Changing a Minibinder Against a DUF2141 Protein

The starting design is a 63-residue minibinder with two helices and an acidic tail, modelled against a DUF2141 domain-containing protein from Sphingomonadales. Its first helix touches the target's loops, while its second reaches across loops and strands. All structures here are computed, as is every verdict on whether binding goes up, goes down or holds steady.

Target: MKRIARNHISLGMNISSSRASLASLAVVIASLGNPAVAEVVGADAAACSDPSAAAVRVHITGFKTGDGSVRVQAYGSNPADFLATGKWVRRVEVQLQGRRSLDVCLRLPHFGDYAVAVRHDANANRKSDWNDGGGFSRNPRLSLFHLKPAYADVAVTVSRDTPAIPIVMNYRQGFSIAPMRDAARR

Starting design: LEERDRRTDMRLLMLQARLGKLLKKGNKSEEDKAMMKRLVRKILKTLYKIVDRNPDDDDDDDD

Predicted complex (target, then binder):
């Protein structure tokens, strides 16, 4: 009577705890593997690890604040489509969540030439606030009188072996449009 | 959409020309300085529209 109840309870509890513990241990070990390096975020994140997908990783640095949202857009090879309404081929939006740098993947229709534009809506107010920032592939020099770079100055050829596209954010500083001083860690 | 893009592009050029004229002015009044700040804000708002190019945005919310 006492022996049967004791054995049944011990086996049932231990077996359930052991299985849950083993599953938890496996997840914890996988989580500790390399958590800090190059976490890719956004709806297309899996595409940059998919050998059957055309995709490009975008490495964005120099955010003035960690607040608000970031929108990353790709334009295809036709220069007339660059910065034209509705002519982007891919758009990904993510919350910055306190980050000062961000890796975003863009799934693309095919390999080829692309221009990438980034916008930071720092106040999450939808638009029209000065705290907003911007950047482009190949990091062209911007100014209040040169805010739309030419497609040829920003186009990048994307192939399977293309490294991450580095983009440094620009913000207004007086009458200048430039990266923040802290972005000198670039 | 193409006509809206053209209007936005022309607005940017006009705002840049107005700012350029004020920057070249030798003696700037307080009113001139205030206008320059407004023009910088409007230039950047216009850039935001160009970079976003969202078909669903209001056509123009300027004064």
């Amino acid at each position: 009577m006492k022996r049967i109840a004791r054995n049944h309870i011990s086996l049932g509890m231990n077996i359930s705890s052991s299985r849950a513990s083993l599953a938890s241990l496996a997840v914890v070990i996988a989580s500790l593997g390399n958590p800090a390096v190059a976490e890719v975020v956004g709806a297309d994140a899996a595409a940059c690890s998919d050998p059957s997908a055309a995709a490009v990783r975008v490495h964005i640095t120099g955010f003035k604040t960690g607040d608000g949202s970031v929108r990353v857009q790709a334009y295809g090879s036709n220069p007339a489509d660059f910065l034209a309404t509705g002519k982007w081929v891919r758009r990904v939006e993510v919350q910055l969540q306190g980050r000062r740098s961000l890796d975003v993947c863009l799934r693309l229709p095919h390999f080829g030439d692309y221009a990438v534009a980034v916008r930071h809506d720092a106040n999450a107010n939808r638009k029209s606030d000065w705290n907003d920032g911007g950047g482009f592939s190949r990091n062209p020099r911007l100014s209040l009188f040169h805010l739309k770079p030419a497609y040829a100055d920003v186009a990048v050829t994307v192939s399977r072996d293309t490294p991450a596209i580095p983009i440094v954010m620009n913000y207004r500083q007086g009458f200048s449009i430039a990266p923040m001083r802290d972005a000198a860690r670039r | 959409l193409e006509e809206r893009d053209r209007r936005t592009d022309m607005r940017l050029l006009m705002l840049q020309a107005r700012l350029g004229k004020l920057l070249k002015k030798g003696n700037k009044s307080e009113e001139d300085k205030a206008m320059m700040k407004r023009l910088v804000r409007k230039i950047l708002k216009t850039l935001y529209k160009i970079v976003d190019r969202n078909p669903d945005d209001d056509d123009d919310d300027d004064d």

On helix 1, binder D5 hydrogen-bonds to target T85, D9 forms a salt bridge with target K148, and Q16, L19 and L23 lie against target F145. On helix 2, binder V40, L44 and L47 meet a largely hydrophobic patch that includes target W130, L144, L147 and F175, and D52 pairs with target R71. This design is the first template, meaning the best so far, on which substitutions are made.

The first design changes D to S at position 57, and predicted affinity stays about level. Neither side chain holds a lasting contact with the target, so this charge in the tail appears dispensable.

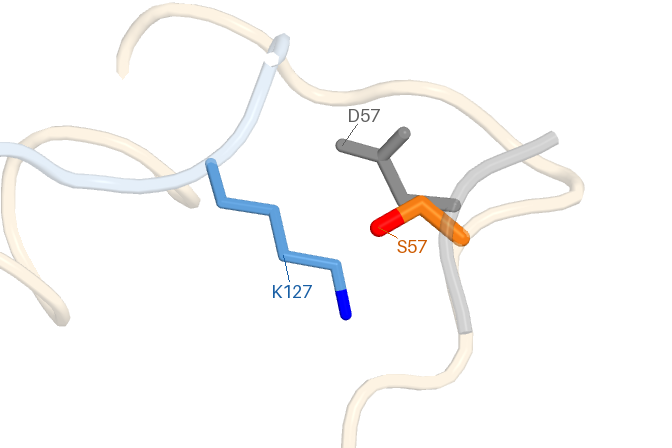
D to S at position 57 near target K127, with the old side chain gray, the new one orange and the target blue. These views use one predicted model apiece and draw its polar contacts as dashes; the text counts only contacts that most of the models share.

Combining Q to M at position 16, L to I at 19 and N to Y at 54 gives a far poorer predicted binder. In the template, Q16 hydrogen-bonds to the backbone of target L144, L19 rests on target L144 and F145, and N54 only grazes the surface. Methionine cannot donate that bond, which may matter, but the variant's placement is too uncertain to say.

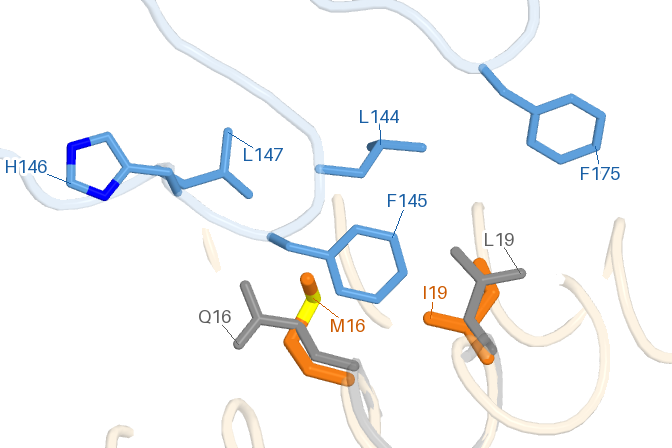
Q to M at 16 and L to I at 19, overlaid on the earlier pose, near target L144, F145 and L147.

With Q to M at position 16 and L to F at 44, predicted affinity falls. The glutamine's hydrogen bond is again given up, and a rigid ring replaces a leucine lying against target W130 and R172. No reliable binding arrangement emerges, and either substitution could be responsible.

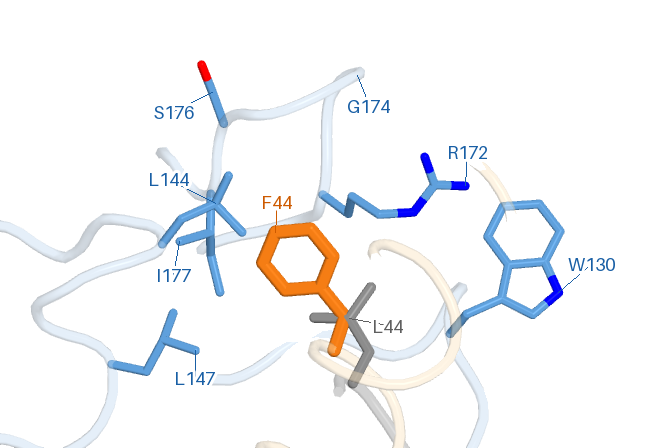
L to F at position 44 among target W130, L144, R172 and I177.

Changing N to S at position 54 leaves the ranking much the same. The asparagine brushes target T85, W88 and R91, whereas serine makes no regular contact. Elsewhere, binder Y48 picks up contacts with target D132 and G133, to no evident benefit.

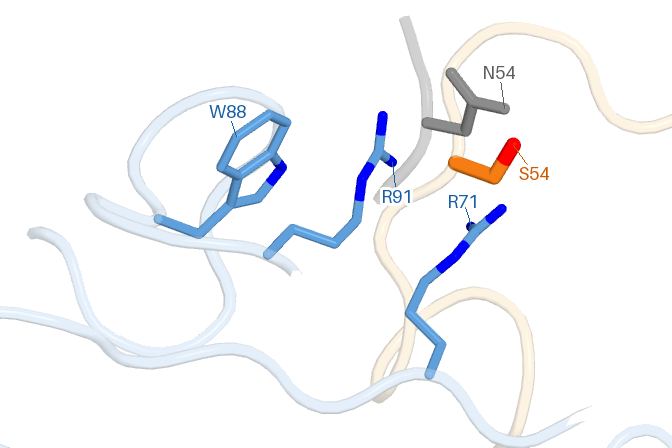
N to S at position 54 beside target R71, W88 and R91.

Predicted affinity also holds steady with D to L at position 61. This tail residue has no persistent target contact in either form, so leucine apparently finds nothing to bury itself against.

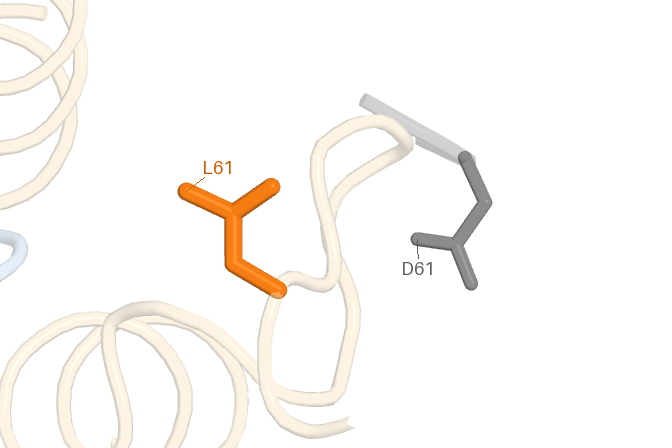
D to L at position 61, with the old binder overlaid on the new pose and no target residue close enough to draw.

The next design carries L to H at position 1, Q to Y at 16 and Y to S at 48, and predicted affinity drops sharply. The original residues touch target T85, the L144–F145 loop, and R119 and R126, respectively. Disturbing such separate footholds together may be too much, though the model cannot place this variant with any certainty.

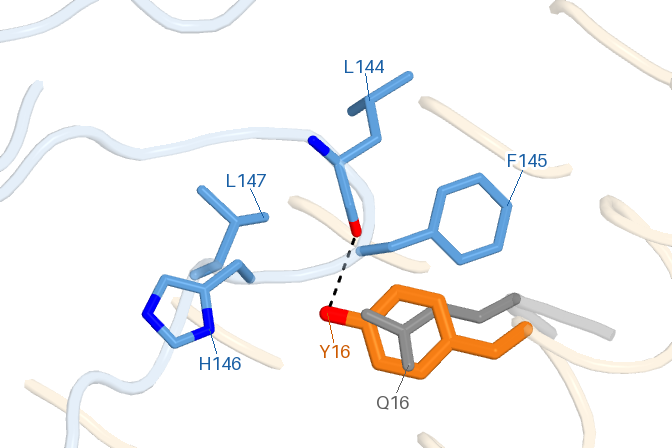
Q to Y at position 16 next to target L144, F145, H146 and L147.

R to T at position 4 makes little difference to predicted affinity. The arginine on helix 1 only skims target T85, so little seems lost when threonine lets that contact lapse.

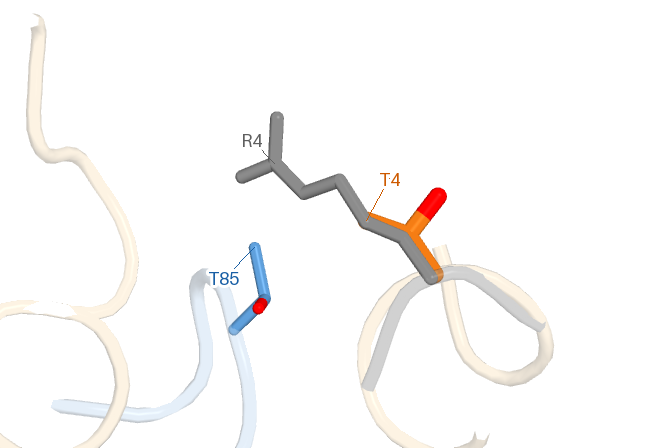
R to T at position 4 near target T85.

A design with L to N at position 1 and V to L at 40 ranks about even with the template. Asparagine still rests on target T85, and leucine meets target L144, R172 and F175 just as valine does. Both sites seem to allow some variation. The starting design remains the template.

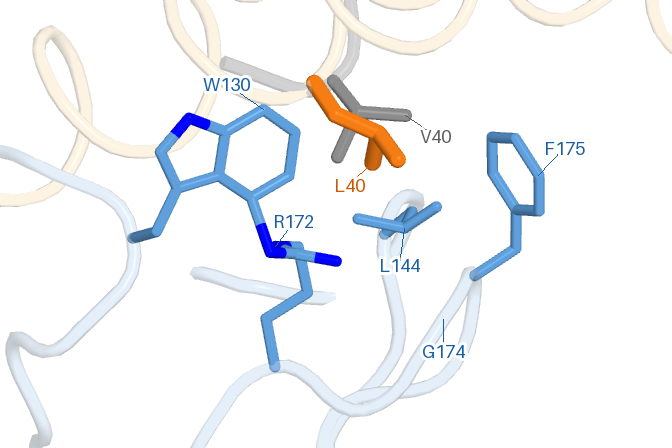
V to L at position 40 facing target W130, L144, R172 and F175.

With K to A at position 24 and Y to F at 48, predicted affinity rises. Position 24 has no stable target contact before or after. At 48, losing the hydroxyl removes a hydrogen bond to the backbone of target R126, but the ring stays on target R119 and now meets D132. Binder L12 also settles against target K148. A plain ring may suit this polar surface by covering it with no hydroxyl to satisfy, although alanine could also help by favoring the helix. Both substitutions enter the template.

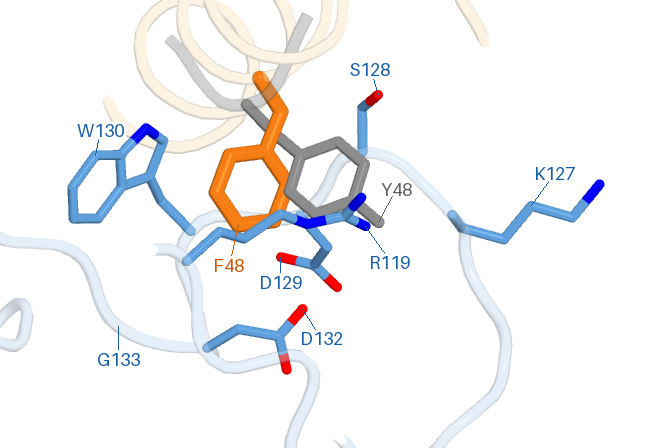
Y to F at position 48 among target R119, D129, W130 and D132.

K to L at position 37, together with F to M at 48, ranks worse. Leucine gains only a glancing touch on target F175, where lysine had no regular partner. Methionine keeps target R119 but loses D132, and binder L12 leaves target K148. A flexible chain may cover this site less well than a flat ring.

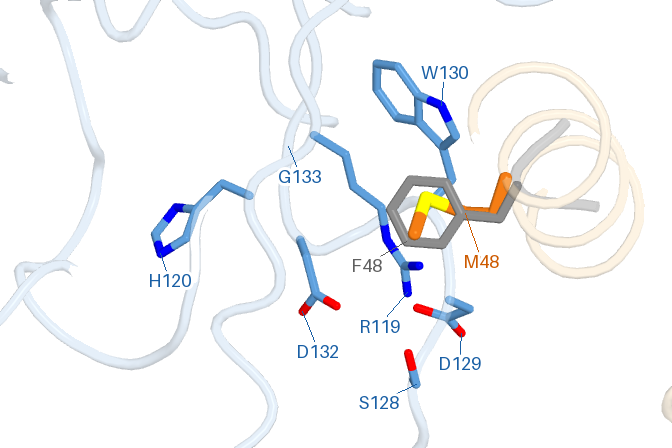
F to M at position 48 near target R119, D129 and D132.

Predicted affinity decreases with G to A at position 20 and F to Y at 48. Alanine presses on target F145, which glycine hardly reaches, and tyrosine adds hydrogen bonds to the backbone of target D132 and G133. Meanwhile, binder D52 trades a salt bridge with target R119 for one with R91. The added contacts do not explain the decline. The outcome fits a preference for phenylalanine at 48, but position 20 could also be the cause.

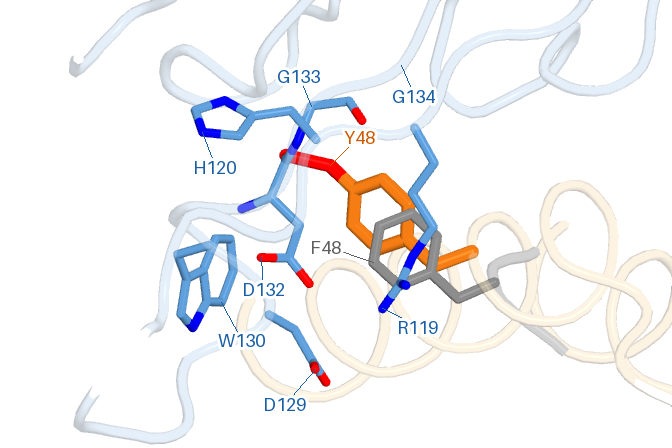
F to Y at position 48 beside target R119, D132 and G133.

Making Q to H at position 16, L to Y at 44 and F to T at 48 yields a poorer predicted binder. Histidine preserves the bond to target L144. Tyrosine extends beyond target R172 to Y171 and I177, and hydrogen-bonds to the backbone of D132. The small threonine, however, gives up target R119, and binder V51 loses its backbone bond to target Q73. These losses may outweigh the gains.

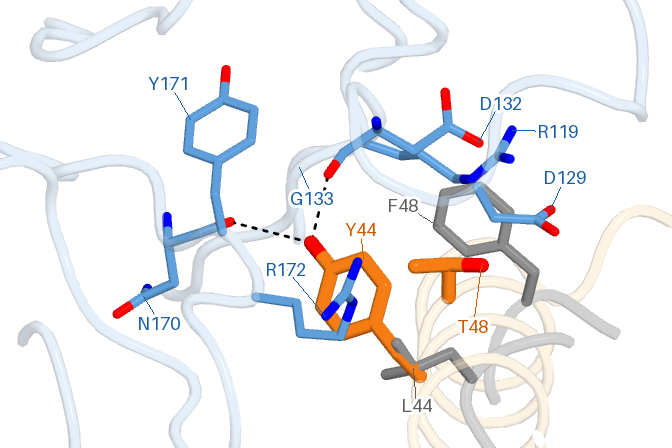
L to Y at 44 and F to T at 48 near target R119, D132, Y171 and R172.

K to R at position 45 has no clear effect on predicted affinity. Arginine keeps the positive charge and sits more firmly on target S128, but that small polar residue probably offers little to pack against.

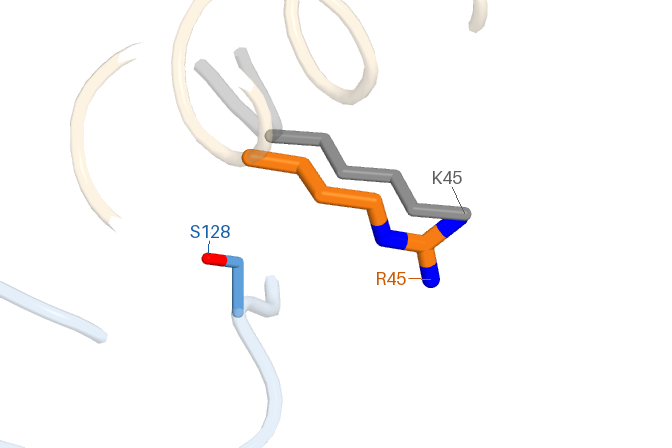
K to R at position 45 next to target S128.

When L to M at position 19 is tried alone, predicted affinity falls. Methionine keeps target F145 but exchanges L144 for F175. Binder L44 gains target I177, while L12 loses target K148. Leucine's particular shape seems to fit the L144–F145 pair better, so hydrophobicity alone is probably not enough.

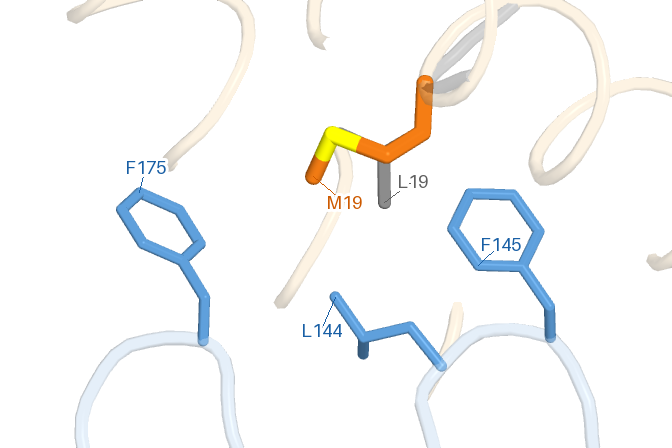
L to M at position 19 with target L144, F145 and F175.

R to S at position 53 increases predicted affinity. The arginine, just past helix 2, lies along target A84 and T85 and hydrogen-bonds to the backbone of L83, but it also brings a positive charge close to target K148. Serine removes that likely repulsion, keeps the backbone bond with target G86, and adds a hydrogen bond to target Y75. This single substitution is carried into the template.

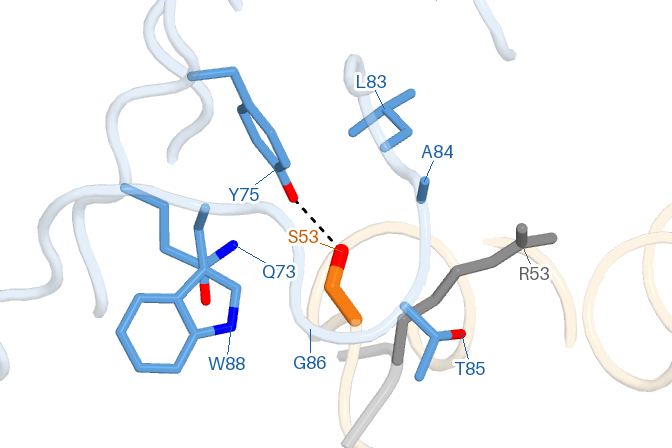
R to S at position 53 among target Y75, L83, T85 and G86.

The design with L to F at position 1, L to W at 47 and V to I at 51 is a far better predicted binder. Phenylalanine stays on target T85. Where leucine meets only target L147, tryptophan spans G134, L142, L147 and I177 and hydrogen-bonds to the backbone of L147. Isoleucine retains the backbone bond to target Q73 and reaches F136. Binder V40 and L44 also gain contact with target W130. Fuller filling of a hydrophobic hollow is a plausible explanation, though no design separates these substitutions. All three are kept.

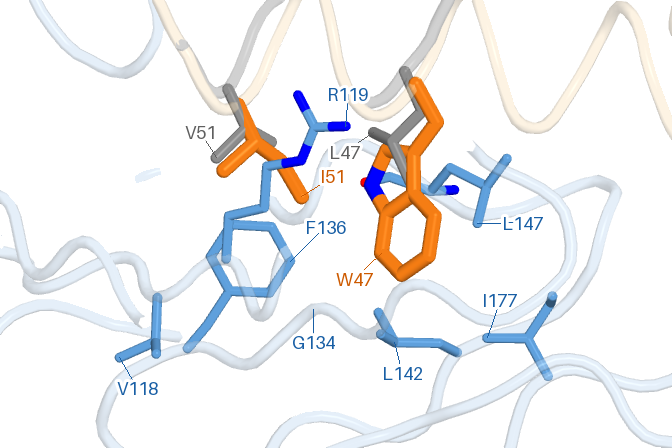
L to W at 47 and V to I at 51 against target G134, F136, L142, L147 and I177.

This is the best design overall. It ranks far above the start, and its interface is predicted with confidence. It differs from the start by F1, A24, W47, F48, I51 and S53.

Final design: FEERDRRTDMRLLMLQARLGKLLAKGNKSEEDKAMMKRLVRKILKTWFKIIDSNPDDDDDDDD

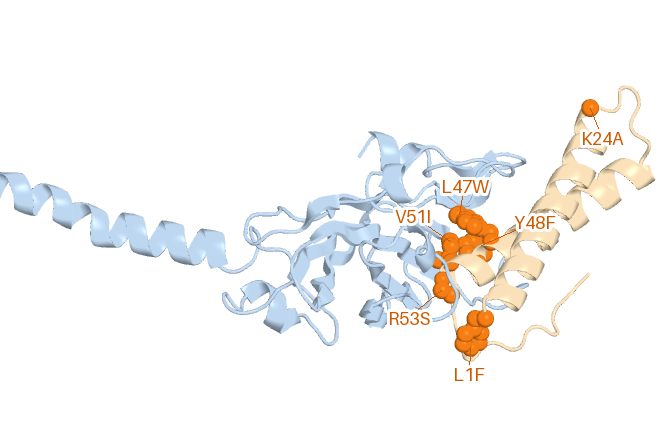
The whole final complex, with the target pale blue, the binder pale orange and the changed side chains as orange spheres.

The predictions favor a binder whose second helix fills the target's hydrophobic surface, with tryptophan at 47, isoleucine at 51 and aliphatic side chains at 40 and 44. They favor phenylalanine at 48 over target R119, and a small, neutral hydrogen-bonding residue at 53 near target Y75. On helix 1, the best design keeps L19 against target L144 and F145, and Q16 bonded to that loop's backbone. Its acidic D5, D9 and D52 meet target T85, K148 and the R71–R119 pair, respectively.

The predictions argue against arginine at 53, near target K148, and methionine at 19. More tentatively, since these come only in combinations, they discourage replacing Q16, putting an aromatic ring at 44 or removing the ring at 48. The substitutions tried in the tail and at positions 4 and 45 leave predicted affinity much as it was.